Fitting a nanobody to a mixed nonpolar and charged surface

A surface that mixes hydrocarbon with charge poses a double problem: a binder must cover the nonpolar side chains while leaving the neighbouring charges either water or a partner. Our example is a largely helical site on an ArnR1-like winged helix-turn-helix domain-containing protein from a Candidatus Lokiarchaeota archaeon. All structures here are computed, and every effect on binding is a judgement drawn from a predicted interface, not a measurement.

Target sequence: MEKTAHDPSEKDKETLLSFRYLLGEMGIQMLVAIYRGANTKTAIQLLSGVPMSCVIGRLPVLLNLNLVYQTQEEYHVTEKGIQFLKVTDQD

Starting nanobody (VHH): DVQLQASGGGSVQAGGSLRLSCVASQNIDSFWLLGWYRQVPGSQRERVALILFDDPEYAGSVEGRFTISRDNAKNSIYLQMNNLKPEDSAVYYCRARGFGAYWGQGTQVTVSS

Predicted complex (target, then binder):
């Protein structure tokens, strides 16, 4: 089985990494918190240290970029969100 | 600032093993990515292995031969390299990515055929 089927291309990695400009540092802090299990706005605030007004403002960006999904009012990281966190090694 | 000190490189015959170590000057608990990279003169630095907290990922050329690990109590990142090949010869660098991003100085690995 080819492992390359799970690796994004260099172009796809650059595009994905470019989302850092839309998220900002606070958006990345939130994504890390959600990856670590923070699944409510309050948990995201507490684990990320990001102020609640910024949590509220940045969650739509995470959702619209499909880095996070929401079900039954809980937030979870998508596979794309996991890949985004991995490509931050290149930043 | 976080300082990363890589060590464990050396010369080895093809088929041999080496264990690289990287010690951080402070806690690594909060870095979401830890990794090992390598560079051959005249080429770009290439990713060898990453670990997203406890979830490792490898370059295809090393999968099954190399193992990345972390020991938070020792502030250390390791790369176990087995069944080494001449094409694995490079300077190996550790990297930690959290709120800041940091590189180690590198350690030379030379594999003779």
């Amino acid at each position: 089985m080819e492992k390359t089927a799970h690796d994004p291309s260099e172009k796809d990695k650059e595009t994905l990494l470019s989302f850092r400009y839309l998220l900002g540092e606070m958006g990345i802090q939130m994504l890390v918190a959600i990856y670590r299990g923070a699944n409510t706005k309050t948990a995201i605030q507490l684990l990320s240290g990001v102020p609640m007004s910024c949590v509220i403002g940045r969650l739509p960006v995470l959702l619209n970029l499909n880095l996070v999904y929401q079900t039954q009012e809980e937030y979870h990281v998508t596979e794309k969100g996991i890949q985004f966190l991995k490509v931050t090694d290149q930043d | 600032d976080v300082q990363l000190q890589a060590s464990g490189g050396g010369s080895v015959q093809a088929g041999g093993s080496l264990r690289l170590s990287c010690v951080a000057s402070q806690n690594i608990d909060s870095f979401w990515l830890l990794g090992w990279y390598r560079q051959v003169p005249g080429s770009q630095r290439e990713r060898v292995a990453l670990i997203l907290f406890d979830d490792p990922e490898y370059a295809g050329s090393v999968e099954g031969r190399f193992t990345i690990s972390r020991d938070n109590a020792k502030n250390s990142i390791y790369l176990q390299m087995n069944n080494l090949k001449p094409e694995d010869s490079a300077v190996y660098y550790c990297r930690a990515r959290g709120f800041g991003a940091y590189w180690g100085q590198g350690t030379q690995v030379t594999v003779s055929s």

Numbering is sequential along each chain, not by an antibody scheme. In the starting model, the binder's Trp32, Leu52 and Phe53 cover a patch formed by the target's Ile28, Val32, Tyr35 and Leu85. The binder's Glu57 pairs with target Lys86, while its Arg95 and Arg97 reach the target's C-terminal stretch, Thr88 to Asp91. Each variant is built on the current lead, initially this design, and compared with it.

1. The W32Y variant looks, in the prediction, like a better binder than the current lead. In CDR1, tryptophan lies against target Ile28 and Val32 and hydrogen-bonds to Thr88. Tyrosine keeps these contacts and also touches Leu85, suggesting that the smaller ring fits better while still offering a polar group. The binder's Arg97 also gains a salt bridge to target Glu25. W32Y is carried forward.

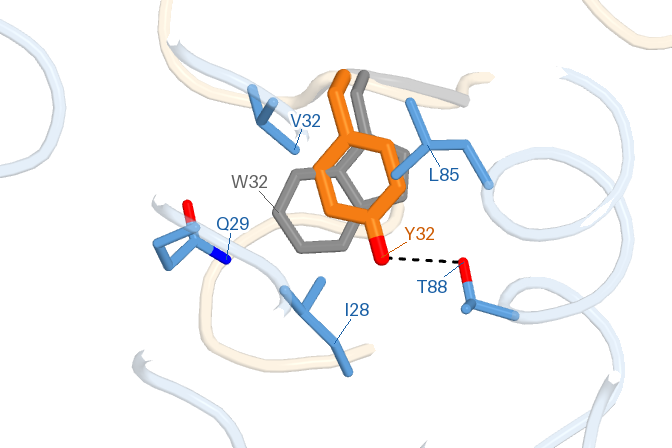
W32Y with target Ile28, Val32, Leu85 and Thr88, showing the old side chain in gray, the new in orange and target residues in blue. These views use one predicted model apiece and draw its polar contacts as dashes; only those that persist from model to model count as bonds in the text.

2. The binder with L52Q and F99D is predicted to underperform the current lead badly. Leu52 in CDR2 rests on target Tyr35 and Lys86, and Phe99 in CDR3 on Glu25 and Gln29. The variant cannot be placed reliably on the target. Lost nonpolar surface and a new carboxylate near Glu25 are both plausible causes.

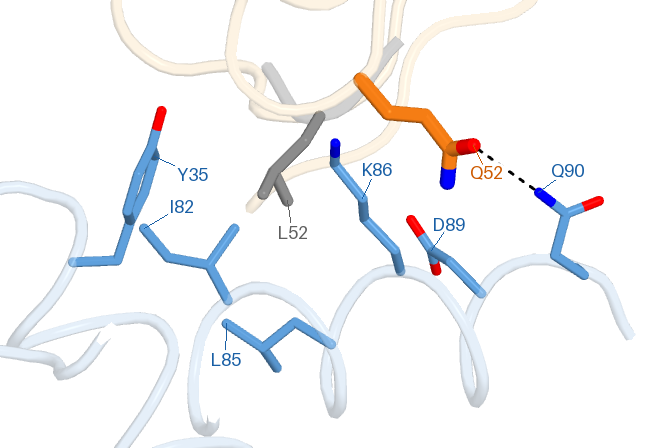
L52Q with target Tyr35, Leu85 and Lys86.

3. Carrying L50H, the binder forms a modelled interaction far weaker than that of the current lead. Leu50 in CDR2 lies against target Lys86, whose side chain is hydrocarbon for most of its length. With histidine, no dependable pose emerges. A rigid, polar ring may be a poor substitute for leucine here.

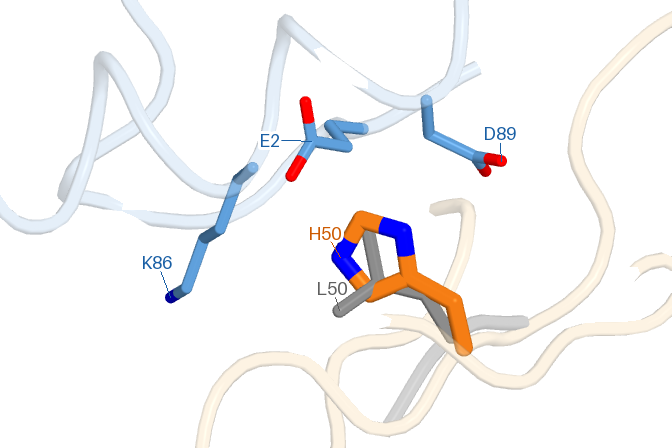
L50H, laid onto the earlier design's pose, with target Lys86 and Asp89.

4. Together, L33E and F99L are predicted to make the binder bind much worse. Leu33 in CDR1 sits against target Lys86 and Asp89, while Phe99 covers Glu25 and Gln29. The variant's position on the target is uncertain. Glutamate could be repelled by Asp89, but that effect cannot be separated from the loss of the phenyl ring.

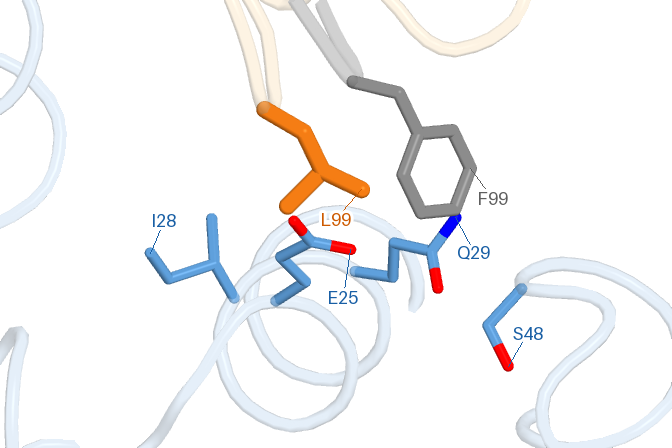
F99L with target Glu25 and Gln29.

5. Carrying L50Y and R95E, the binder is expected to attach far less firmly. Tyr50 keeps leucine's contact with target Lys86 and adds a hydrogen bond. In CDR3, however, Arg95's salt bridge and backbone hydrogen bond to target Asp89 give way to a glutamate that only grazes Thr88. The binder shifts, and its Tyr32 loses target Thr88. Charge reversal beside an acidic stretch is a likely contributor.

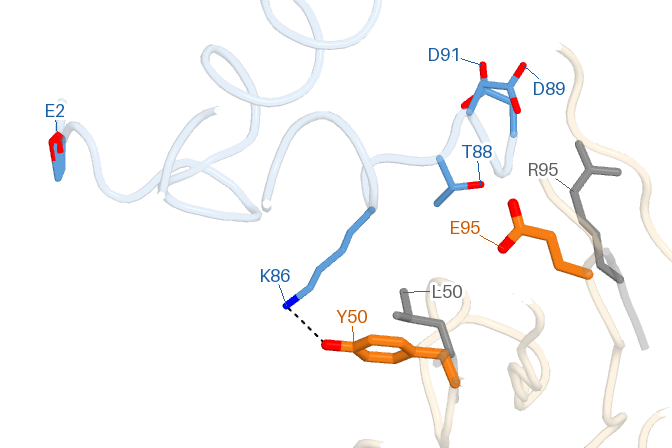
R95E and L50Y with target Lys86, Thr88, Asp89 and Asp91.

6. The Y32A variant looks like a far worse binder than the current lead in the prediction. A methyl group cannot replace a ring that spans target Ile28, Val32 and Leu85 and hydrogen-bonds to Thr88. No convincing pose remains, which suggests that this side chain anchors the interface.

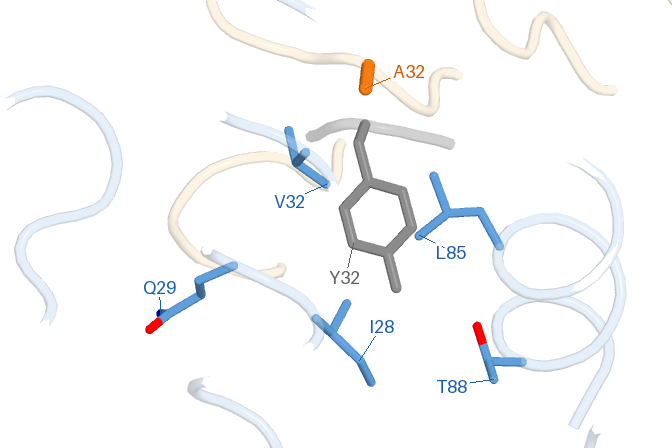
Y32A with target Ile28, Val32, Leu85 and Thr88.

7. The binder with E57N is computed to fall far short of the current lead. Glu57 in CDR2 forms a salt bridge with target Lys86, though it also lies near the like-charged Asp7. Asparagine is shorter and neutral, and the variant finds no reliable pose. The salt bridge appears to be worth more than any relief from repulsion.

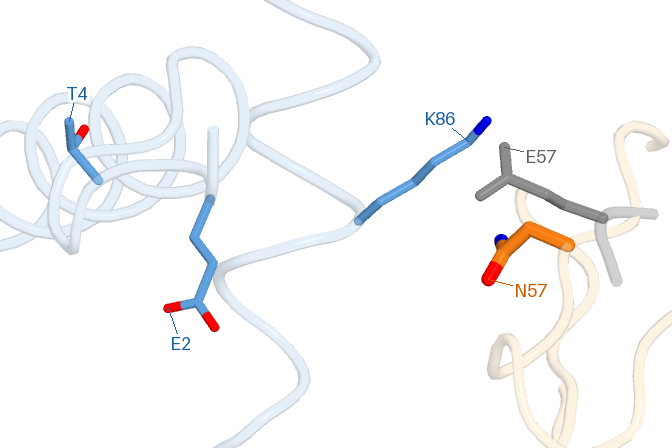
E57N with target Lys86.

8. Carrying Y32F, the binder forms a predicted interaction weaker than that of the current lead. Phenylalanine still covers target Ile28, Val32 and Leu85, but cannot hydrogen-bond to Thr88. Only the hydroxyl has been removed, so that bond probably matters. The penalty is milder than with alanine, suggesting that the ring contributes in its own right.

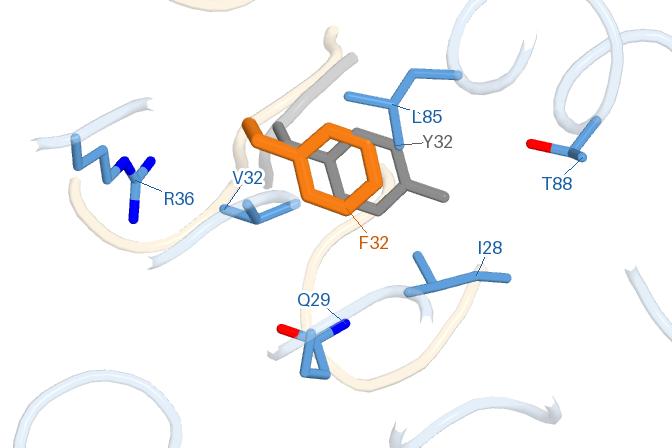
Y32F with target Ile28, Val32, Leu85 and Thr88.

9. The CDR2 mutations E57P and Y58L make the modelled binding much worse. Proline gives up Glu57's salt bridge to target Lys86 and has no lasting contact. Leu58 touches Lys86, whereas Tyr58 only brushes target Lys3, but the binder's Arg47, Leu50 and Leu52 all lose their hold on Lys86. This fits the E57N result, although proline may also distort the backbone.

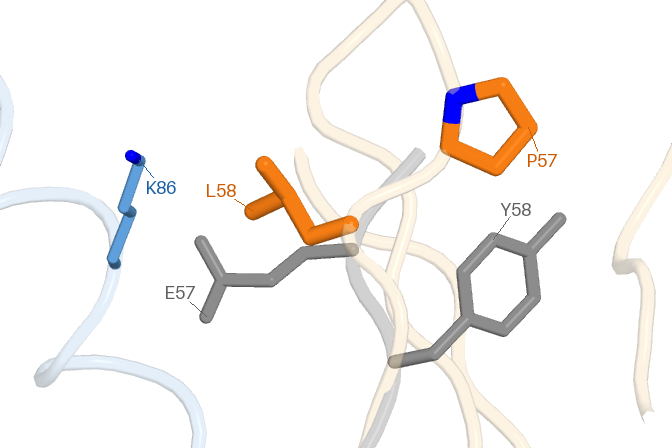
E57P and Y58L with target Lys86, the old binder laid onto the new pose.

10. Carrying L34M, the binder is expected to attach more firmly. Neither leucine nor methionine at this CDR1 position keeps in touch with the target. Elsewhere, the binder's Leu50 moves from target Lys86 to Asp89, and its Arg95 loses the salt bridge to Asp89. These contacts do not explain the gain, which may be indirect. L34M is carried forward.

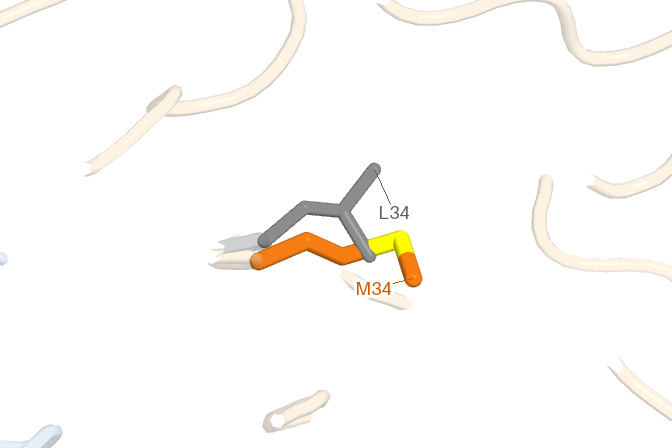
L34M, with no target residue close enough to be drawn.

11. The variant with Y32F and G100N looks, by prediction, like a much worse binder than the current lead. Phe32 keeps the nonpolar contacts but again lacks the bond to target Thr88. In CDR3, Gly100 only skims target Glu25, and asparagine makes no consistent contact. The binder's Gly98 also loses its backbone hydrogen bond to target Gln29, so replacing the flexible glycine may disturb the loop.

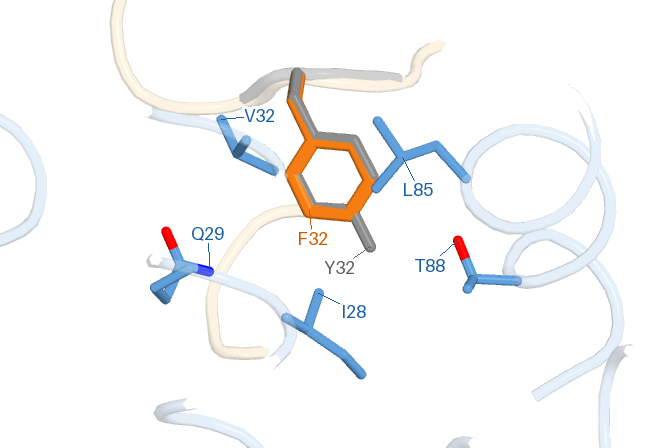
Y32F with target Ile28, Val32, Leu85 and Thr88.

12. The binder with L50I and F99T is predicted to outbind the current lead. Ile50 rests on target Lys86, where leucine now lies on Asp89. Thr99 keeps phenylalanine's contact with target Glu25 but not with Gln29. The binder's Arg95 gains a salt bridge to target Asp91 and a hydrogen bond to the Thr88 backbone, losing one to the Asp91 backbone. The gain cannot be assigned to either mutation, and both are carried forward.

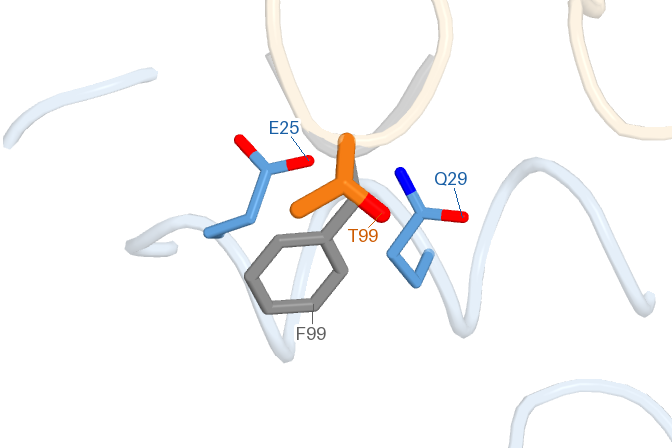
F99T with target Glu25 and Gln29.

13. Carrying Y32F and I50V, the binder forms a computed interaction weaker than that of the current lead. Phe32 touches target Thr88 without a hydrogen bond and no longer reaches Leu85. Valine, one carbon shorter than isoleucine, only just reaches target Lys86 and Asp89. Since Y32F alone is unfavorable in an earlier lead, valine's share is unclear.

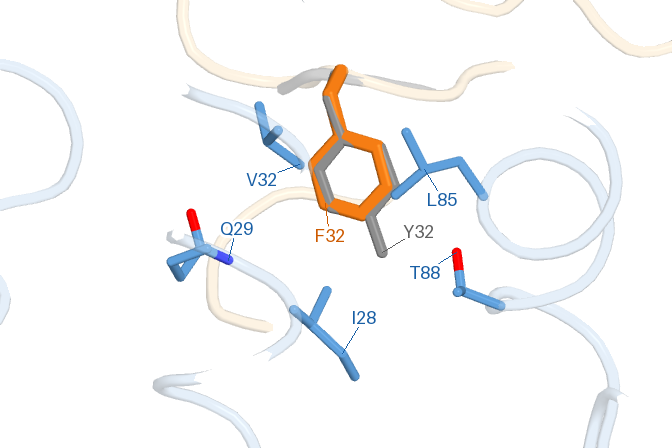
Y32F with target Ile28, Val32, Leu85 and Thr88.

14. Together, L52V and R95N worsen the predicted binding. Val52 retains target Leu85 and Lys86 but loses leucine's contact with Tyr35. Asn95 keeps none of arginine's bonds to target Thr88, Asp89 and Asp91. Both replacements are shorter and one removes a charge, so either could be responsible.

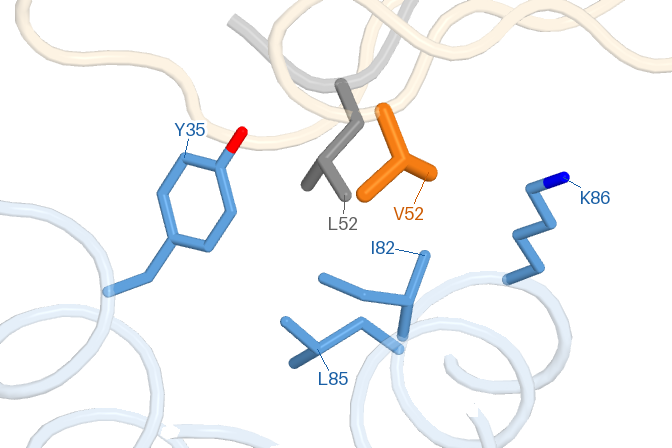
L52V with target Tyr35, Leu85 and Lys86.

15. Carrying F53Q, the binder is expected to attach less firmly. Phe53 in CDR2 lies across target Val32, Tyr35 and Arg36, and glutamine keeps only Tyr35 and Arg36. An amide is probably a poorer cover for valine than a phenyl ring is. The binder's Arg95 also loses its bonds to target Thr88 and Asp91.

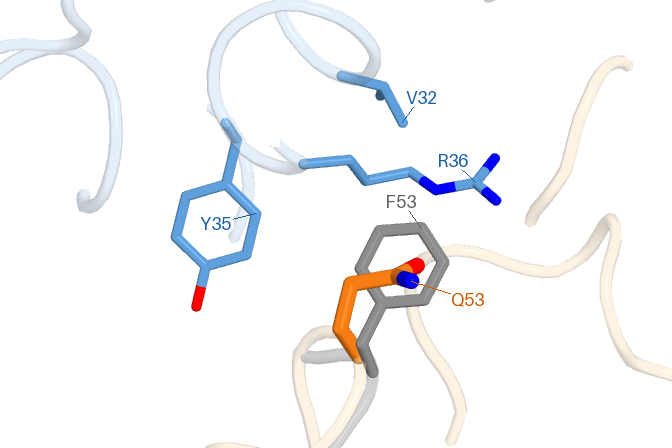
F53Q with target Val32, Tyr35 and Arg36.

16. The variant with F53W and R95L looks like a far worse binder than the current lead in the model. Of phenylalanine's partners, Trp53 keeps only target Arg36. Leu95 merely brushes target Thr88 and cannot reproduce arginine's polar bonds. As in the variant containing R95E, the binder shifts and its Tyr32 and Tyr37 lose their bonds to target Thr88 and Asp89, hinting that Arg95 helps set the pose.

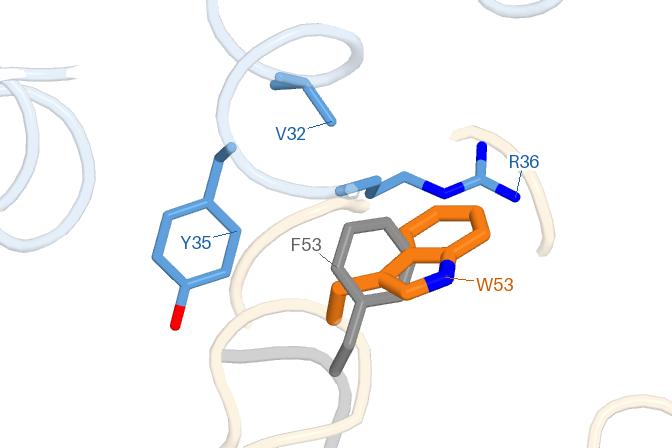
F53W with target Val32, Tyr35 and Arg36.

17. The binder with I50W and F53W is predicted to underperform the current lead. Trp50 touches target Lys86, as isoleucine does, while Trp53 keeps Tyr35 and Arg36 but misses Val32. The binder's Tyr32 also comes away from target Ile28 and Leu85. The added bulk may prevent a close fit, though neither tryptophan is tested alone.

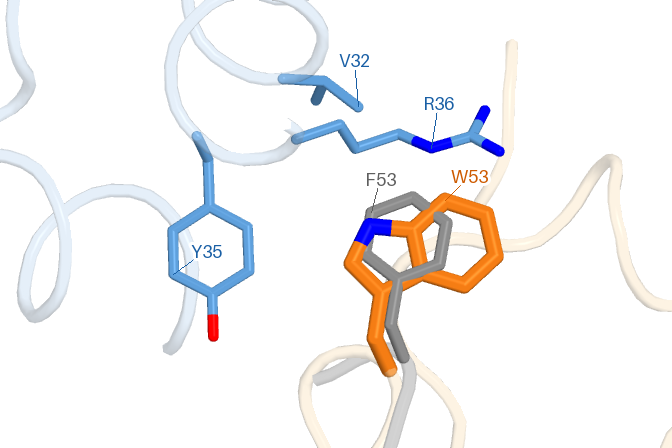
F53W with target Val32, Tyr35 and Arg36.

18. Carrying R97L and G98I, the binder forms a far weaker predicted interaction than the current lead does. In CDR3, Arg97 makes salt bridges to target Glu25 and Asp91, whereas leucine simply leans on Thr88 and Asp89. Ile98 preserves glycine's backbone hydrogen bond to target Gln29. Lost charge pairing is the more visible explanation, but isoleucine may also strain the loop.

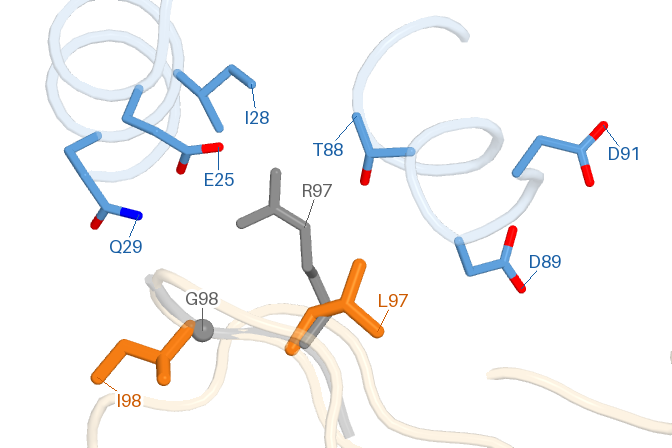
R97L and G98I with target Glu25, Gln29, Thr88, Asp89 and Asp91.

19. The reversion Y32W is computed to make the binder bind worse. Tryptophan retains target Ile28, Val32 and the hydrogen bond to Thr88, but loses Leu85. The binder's Arg95 also gives up its bonds to target Thr88 and Asp91. The preference for tyrosine thus holds with the later mutations in place.

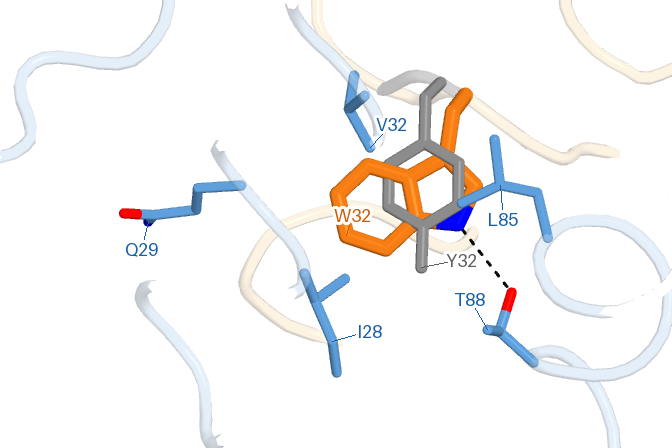
Y32W with target Ile28, Val32, Leu85 and Thr88.

The best design overall is variant 12, carrying W32Y, L34M, L50I and F99T. Its interface is modelled with confidence, and it is predicted to bind far better than the starting nanobody.

Final sequence: DVQLQASGGGSVQAGGSLRLSCVASQNIDSFYLMGWYRQVPGSQRERVAIILFDDPEYAGSVEGRFTISRDNAKNSIYLQMNNLKPEDSAVYYCRARGTGAYWGQGTQVTVSS

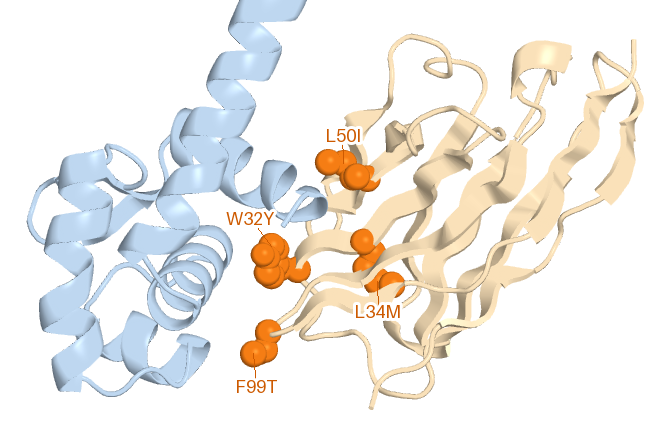
The whole final complex, with the target in pale blue, the binder in pale orange and side chains that differ from the start as orange spheres.

What, then, does this target want? Over its nonpolar patch, the predictions favor tyrosine at binder position 32, with a ring for target Ile28, Val32 and Leu85 and a hydroxyl for Thr88. Tryptophan, phenylalanine and especially alanine fare worse. Beside it, they favor Phe53 across target Val32, Tyr35 and Arg36.

Around target Lys86, they favor a carboxylate at binder position 57 and medium aliphatic side chains at 33, 50 and 52. Toward the target's acidic Glu25, Asp89 and Asp91, they favor keeping the binder's Arg95 and Arg97, with framework Tyr37 and Arg47 also bonding to Asp89. Support for 33, 52, 95 and 97 comes from contacts and paired mutations only. Met34 helps for reasons the contacts leave open, and Thr99 is favored in company with Ile50.

The predictions argue against neutralizing Glu57, putting histidine at 50 or glutamine at 53 and, less directly, adding tryptophan bulk to CDR2 or placing binder carboxylates beside the target's acidic residues.